Client: The target is a phosphohistidine phosphatase from Ferrimonas, possibly just one domain of it. The site spans a helical surface, a strand and nearby loops.

Target sequence: MRLIVLRHAKSSWNDATLADWHRPLSPRGVRTLPKITDQLTRWRVVPDRILSSDAVRTRLTTCAISDAFEDVEVSFKPSLYLASEAQILAMMARKFCAGQTQIWVGHNPGMHRVVEHLGGIELEKFTTGSMAMMKVNGDLELTSELRLWSPKGGEQRLG

Starting minibinder, 63 residues: MSERERRHRERVARLLRLFRERGITDKIPVIDLYEILKELAGESGSFEEWYKALKEARRRLRQ

This is the structural model for those sequences.
Amino acid sequence: MRLIVLRHAKSSWNDATLADWHRPLSPRGVRTLPKITDQLTRWRVVPDRILSSDAVRTRLTTCAISDAFEDVEVSFKPSLYLASEAQILAMMARKFCAGQTQIWVGHNPGMHRVVEHLGGIELEKFTTGSMAMMKVNGDLELTSELRLWSPKGGEQRLG
Amino acid sequence: MSERERRHRERVARLLRLFRERGITDKIPVIDLYEILKELAGESGSFEEWYKALKEARRRLRQ
């Protein structure tokens, strides 16, 4: 299975009256949405499924990227909201489908730690709008190189 | 018509009204999509049901 792990675009803290779940994207976050979809195109990603947290910031990130693909199945999962590494990995194991391409949209620190776990690496950072792309088998073991991209830094080479 | 089908049609109709109110006729500008999704965050029902309605409403805009 091909797997893309995506941390939602940059969010705003400007309205202290909003609960975290309702926090919107910042203007910078909104401007990075086309960069995310462009990078998916450069990677030649054609997703079969997008599995997203249902927070406002992940909804907008997911809806923007899903607009680029006509036949993608999109699911919004309350259980991905601020999910831990262990929770995300358990869901990925249950949703595994050989030959499928899946994009998982969520939050740190869970997404950062999932990328480290699946890649068998340490990452200094996994910033907003970052993506990691890889192939995994049914035991969630890495079967390809890990590719890492961020809106600010572009594709990062991993040594 | 089932209750689920009726609710779906109502959601689609509401989204099409929001599109008209914002002058959206073909593509949804990102800022308008953002504001619509913020508004829907307070609604009853799962966001998946709203997302299915959003897909249908966008399809109708493209025709």

Consultant: All structures and binding effects here are computed, not measured. The starting binder, our current lead, has no reliable placement on the target, so its contacts are unknown.

Client: With Y34R in binder helix 2 and R62N in helix 3, would it hold on more firmly?

Consultant: No, less firmly, by prediction. The mutant also lacks a dependable pose, so we keep the start.

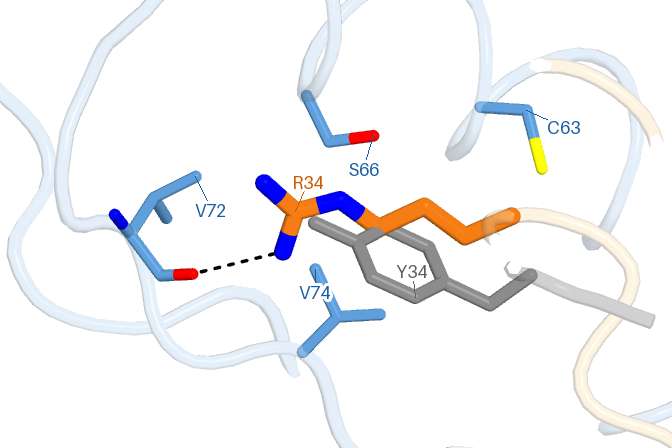
Y34R near target C63, S66, V72 and V74, with the old binder overlaid on the new pose, old side chain gray, new orange and target residues blue. Here and below, any dashes link polar atoms that lie close in one sampled model; a bond that most other predictions lack is treated as absent in the text.

Client: Good or bad for binding: L33F in helix 2 with F47H in helix 3?

Consultant: Bad, as modelled, with no trustworthy contacts to explain why.

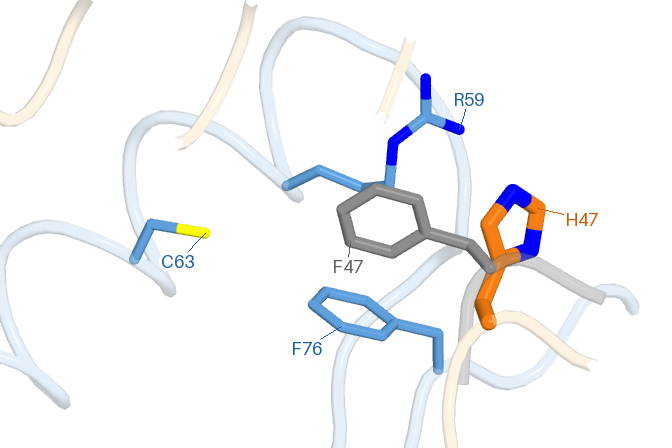
F47H near target R59, C63 and F76.

Client: Is binding better after V30T in helix 2 and R58S in helix 3?

Consultant: No, it's predicted to be worse. Placement stays uncertain, and neither mutation can be blamed alone.

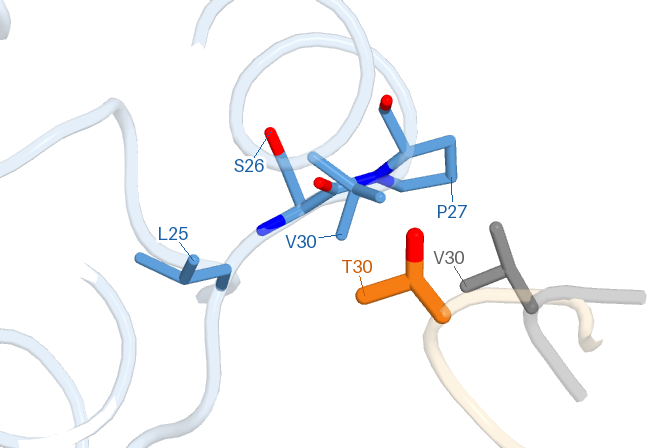
V30T near target L25, S26, P27 and V30, old binder overlaid on the new pose.

Client: How do L37N in helix 2 and Y51R in helix 3 alter recognition?

Consultant: Computed recognition worsens. Losing hydrophobic side chains might disturb helix packing, but no settled pose supports that.

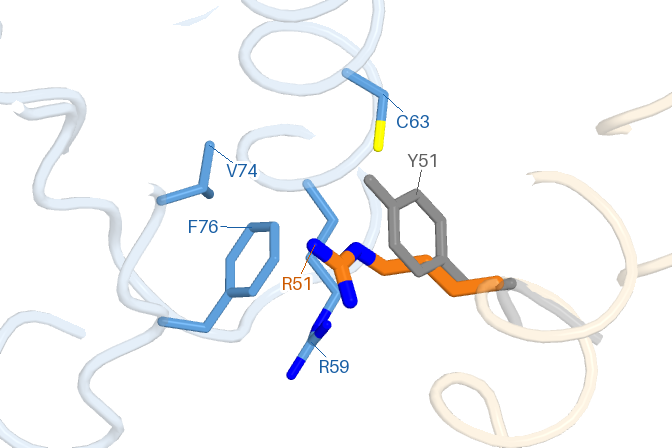
Y51R near target R59, C63, V74 and F76, old binder overlaid on the new pose.

Client: Would L37P with F47H give a firmer hold?

Consultant: No, a weaker one is expected, again without a clear pose. Proline may disrupt helix 2.

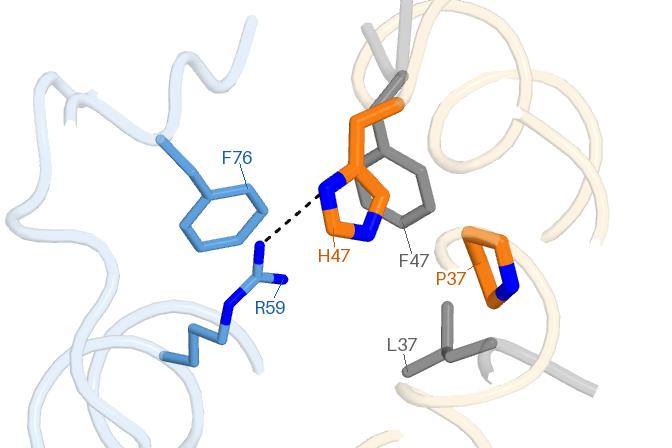
F47H and L37P with target R59 and F76, old binder overlaid on the new pose.

Client: Good or bad: K38W in helix 2 with F47W?

Consultant: Bad for predicted binding. The added aromatic bulk leaves placement unresolved.

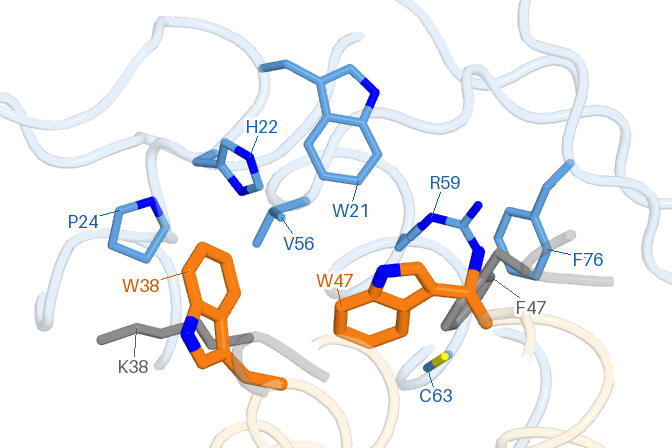
F47W and K38W with target W21, H22, P24, V56, R59, C63 and F76.

Client: Is binding better after L37W and G42T, both in helix 2?

Consultant: Not better; it's predicted to be about the same, and the pose is still uncertain. The start remains the current lead.

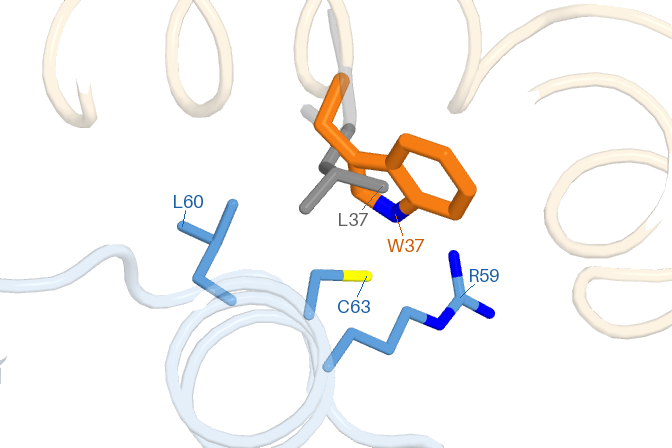
L37W near target R59, L60 and C63.

Client: How does V30T with the loop mutation S46T alter recognition?

Consultant: Predicted recognition improves, and this becomes the current lead. A credible pose appears: binder T30 rests against target C63 and hydrogen-bonds to D67 through both backbone and side chain. Threonine keeps valine's branched shape and adds a hydroxyl, which plausibly suits that aspartate. T46 makes no lasting contact, but V30T lost when paired with R58S, so the accompanying mutation matters.

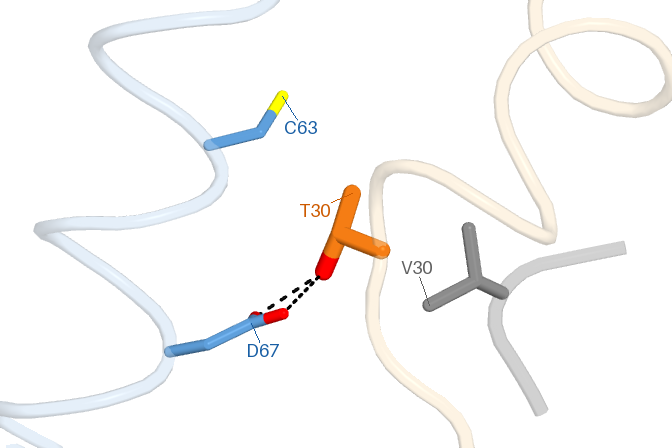
V30T near target C63 and D67, old binder overlaid on the new pose.

Client: Binder Y34 now lies against target V56, R59 and L60, while R62 grazes target E70. Would Y34I with R62K hold more firmly?

Consultant: No, far less firmly in the prediction, and the pose becomes unreliable. Isoleucine may be unable to cover the patch beneath tyrosine's ring, though R62K could contribute.

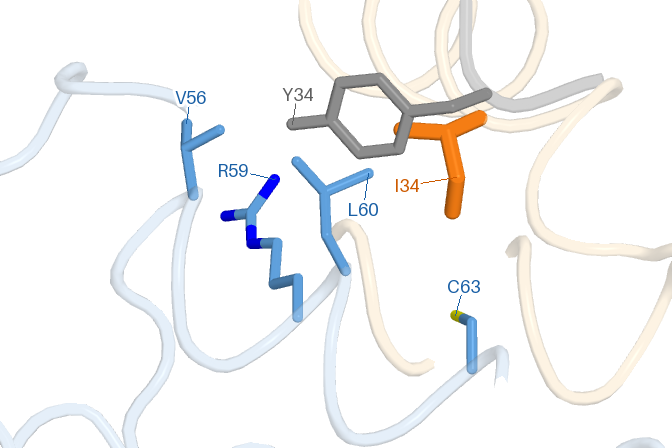
Y34I near target V56, R59, L60 and C63.

Client: Good or bad: T30S with Y51H? Binder T30 meets target C63 and D67; Y51 touches target C63, V74 and F76 and hydrogen-bonds to S66.

Consultant: Very bad, as computed, with no secure placement. Serine keeps the hydroxyl but lacks threonine's methyl, and histidine is smaller than tyrosine, so together they may give up too much packing around C63.

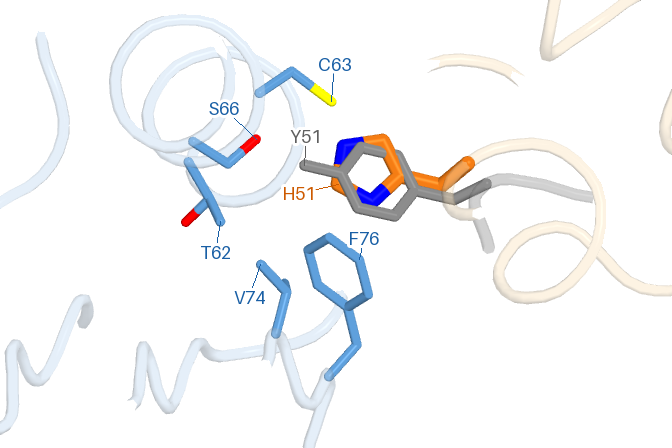
Y51H near target T62, C63, S66, V74 and F76.

Client: In helix 3, F47 sits against target R59 and F76, and K55 hydrogen-bonds to the target's V72 backbone. Is binding better after F47Y and K55Y?

Consultant: No, it's predicted to be far worse, and no clear pose survives. The added hydroxyl at 47 may fit poorly, or tyrosine at 55 may be a poor substitute for a flexible, charged donor.

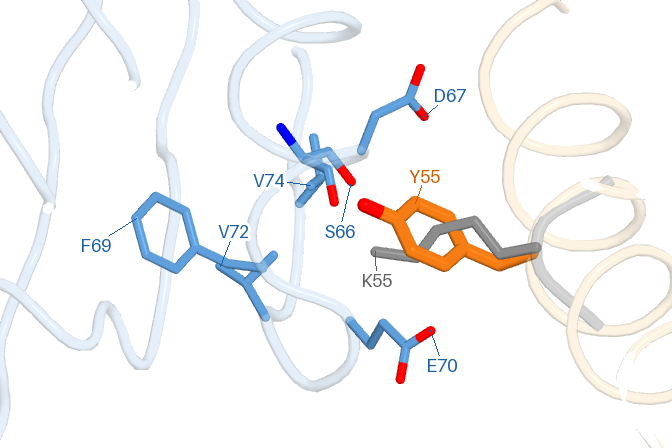
K55Y overlaid on the earlier pose, with target S66, D67, F69, E70, V72 and V74.

Client: How do L15V and K55R alter recognition? L15, in helix 1, has no persistent target contact, and K55 has that bond to V72.

Consultant: Modelled recognition improves greatly, making this the current lead. R55 hydrogen-bonds to the target backbone at S66, F69 and E70. Binder E48 also gains packing against target S75 and a bond to the F76 backbone. Arginine's broad guanidinium group probably suits the carbonyls where the target helix turns into a loop. V15 makes no stable contact, although an indirect effect is possible.

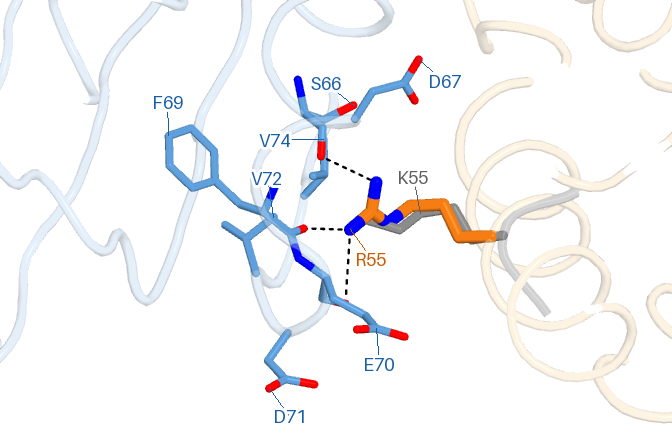
K55R near target S66, D67, F69, E70, D71, V72 and V74.

Client: Would E48D and R59K, both in helix 3, tighten the hold? Binder E48 touches target S75 and F76, bonding to the latter's backbone; binder R59 only brushes target E70.

Consultant: No, the predicted hold loosens. D48 keeps the F76 contacts but loses S75, perhaps through shorter reach, and binder Y34 loses target V56. K59 gains a salt bridge to target D71, and binder K52 a bond to the target's V74 backbone, but these apparently don't compensate.

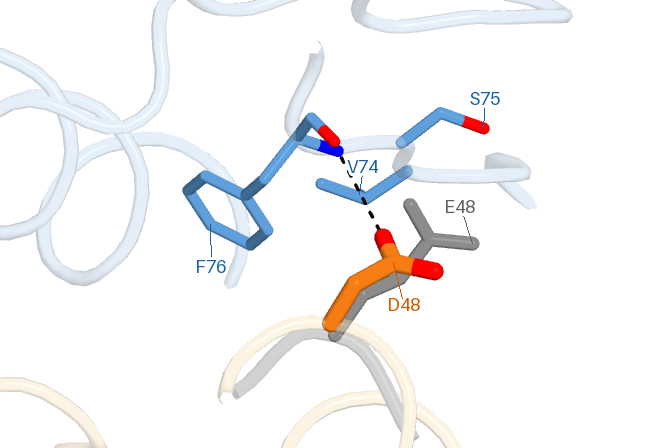
E48D near target V74, S75 and F76.

Client: Good or bad: I31P with E48R? I31, in helix 2, leans on target L60, and E48 lies along target S75 and F76.

Consultant: Very bad for expected binding, leaving no dependable pose. Proline may sacrifice the L60 packing, while arginine reverses the charge at 48 and may forfeit the backbone bond.

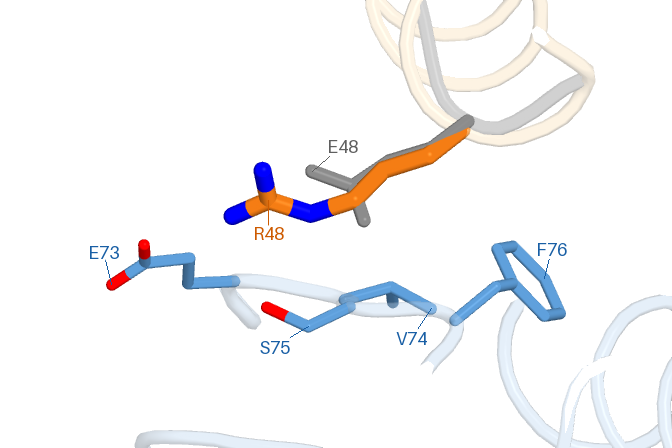
E48R overlaid on the earlier pose, with target E73, V74, S75 and F76.

Client: Is binding better after T30W and R58S? Binder T30 engages target C63 and D67, while R58 hardly reaches D67.

Consultant: No, it's computed to be far worse, with placement in doubt. Tryptophan lacks the hydroxyl and may crowd this spot. Still, R58S appears in another losing mutant and could share the blame.

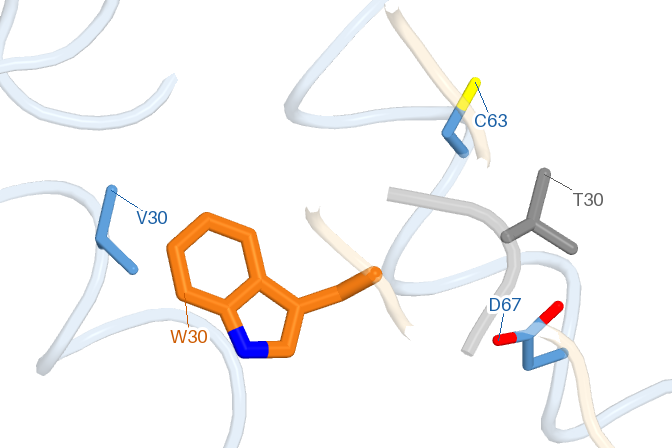
T30W overlaid on the earlier pose, with target V30, C63 and D67.

Client: How do E35P and Y51H alter recognition? E35, in helix 2, has no consistent target contact; Y51 touches target C63, V74 and F76 and bonds to S66.

Consultant: Recognition is predicted to improve, and this becomes the current lead. H51 keeps only V74 and F76, P35 makes no regular contact, and binder R55 gains packing against target V74. The contacts don't fully explain the gain. Y51H fared badly alongside T30S in an earlier lead, so histidine seems acceptable in the right context.

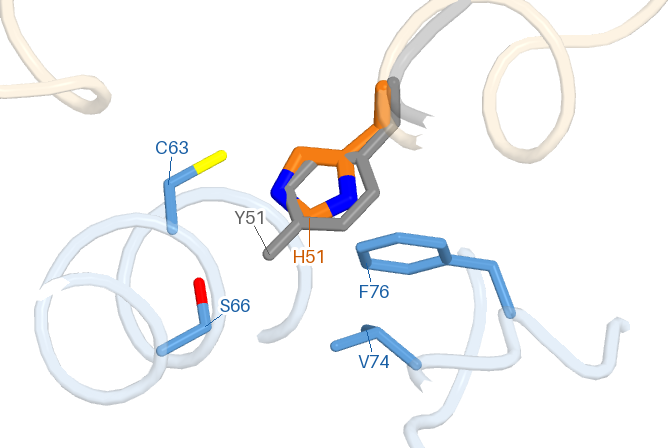
Y51H near target C63, S66, V74 and F76.

Client: Would T30V with L37V hold more firmly? Binder T30 still meets target C63 and bonds to D67, and L37 just skims C63.

Consultant: No, less firmly, as modelled. V30 touches D67 without hydrogen bonds, and V37 has no sustained contact. Binder Y34 loses a bond to target R59, and R55 those to target S66 and E70. New contacts form, binder I31 with target L33, H51 with target C63 and an R58 salt bridge with target D67, but the lost hydrogen bonds probably matter more.

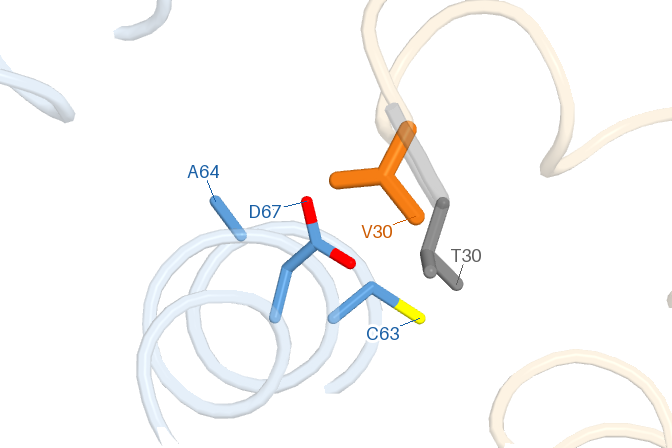
T30V near target C63, A64 and D67.

Client: Which design is best overall?

Consultant: The one carrying L15V, V30T, E35P, S46T, Y51H and K55R. It has a confidently modelled interface and is predicted to bind far better than the start.

Final sequence: MSERERRHRERVARVLRLFRERGITDKIPTIDLYPILKELAGESGTFEEWHKALREARRRLRQ

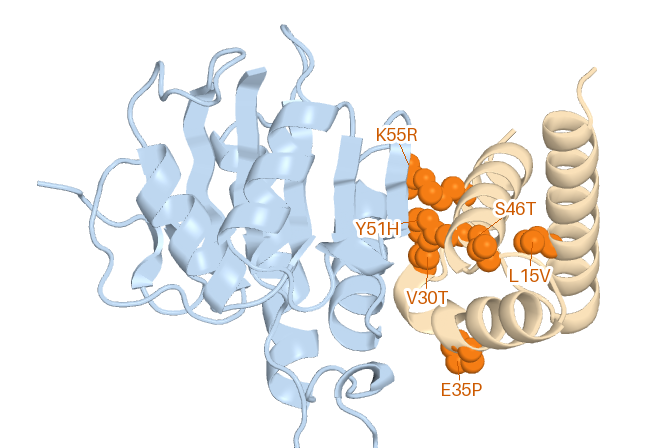
The final complex, target pale blue and binder pale orange, with side chains that differ from the start as orange spheres.

Client: What does this target want from a binder?

Consultant: The predictions favor hydrophobic packing edged with hydrogen bonds, though paired mutations leave individual credit uncertain. On binder helix 2, they favor a small, branched, hydroxyl-bearing T30 at target C63 and D67, a hydrophobic I31 at L60, and an aromatic Y34 across V56, R59 and L60.

On helix 3, they favor the rings of F47, against target R59 and F76, and H51, against V74 and F76. A long acidic E48 reaches the target strand, and R55 donates hydrogen bonds to the backbone around the neighboring loop. Binder R59 bonds to the backbone of target E70, and R62 forms a salt bridge with its side chain.

They disfavor mutants that replace T30, remove the ring at 34, shorten or charge-reverse E48, alter F47, or put proline at 31 or tyrosine at 55. An extra salt bridge does not appear to make up for disturbing these contacts.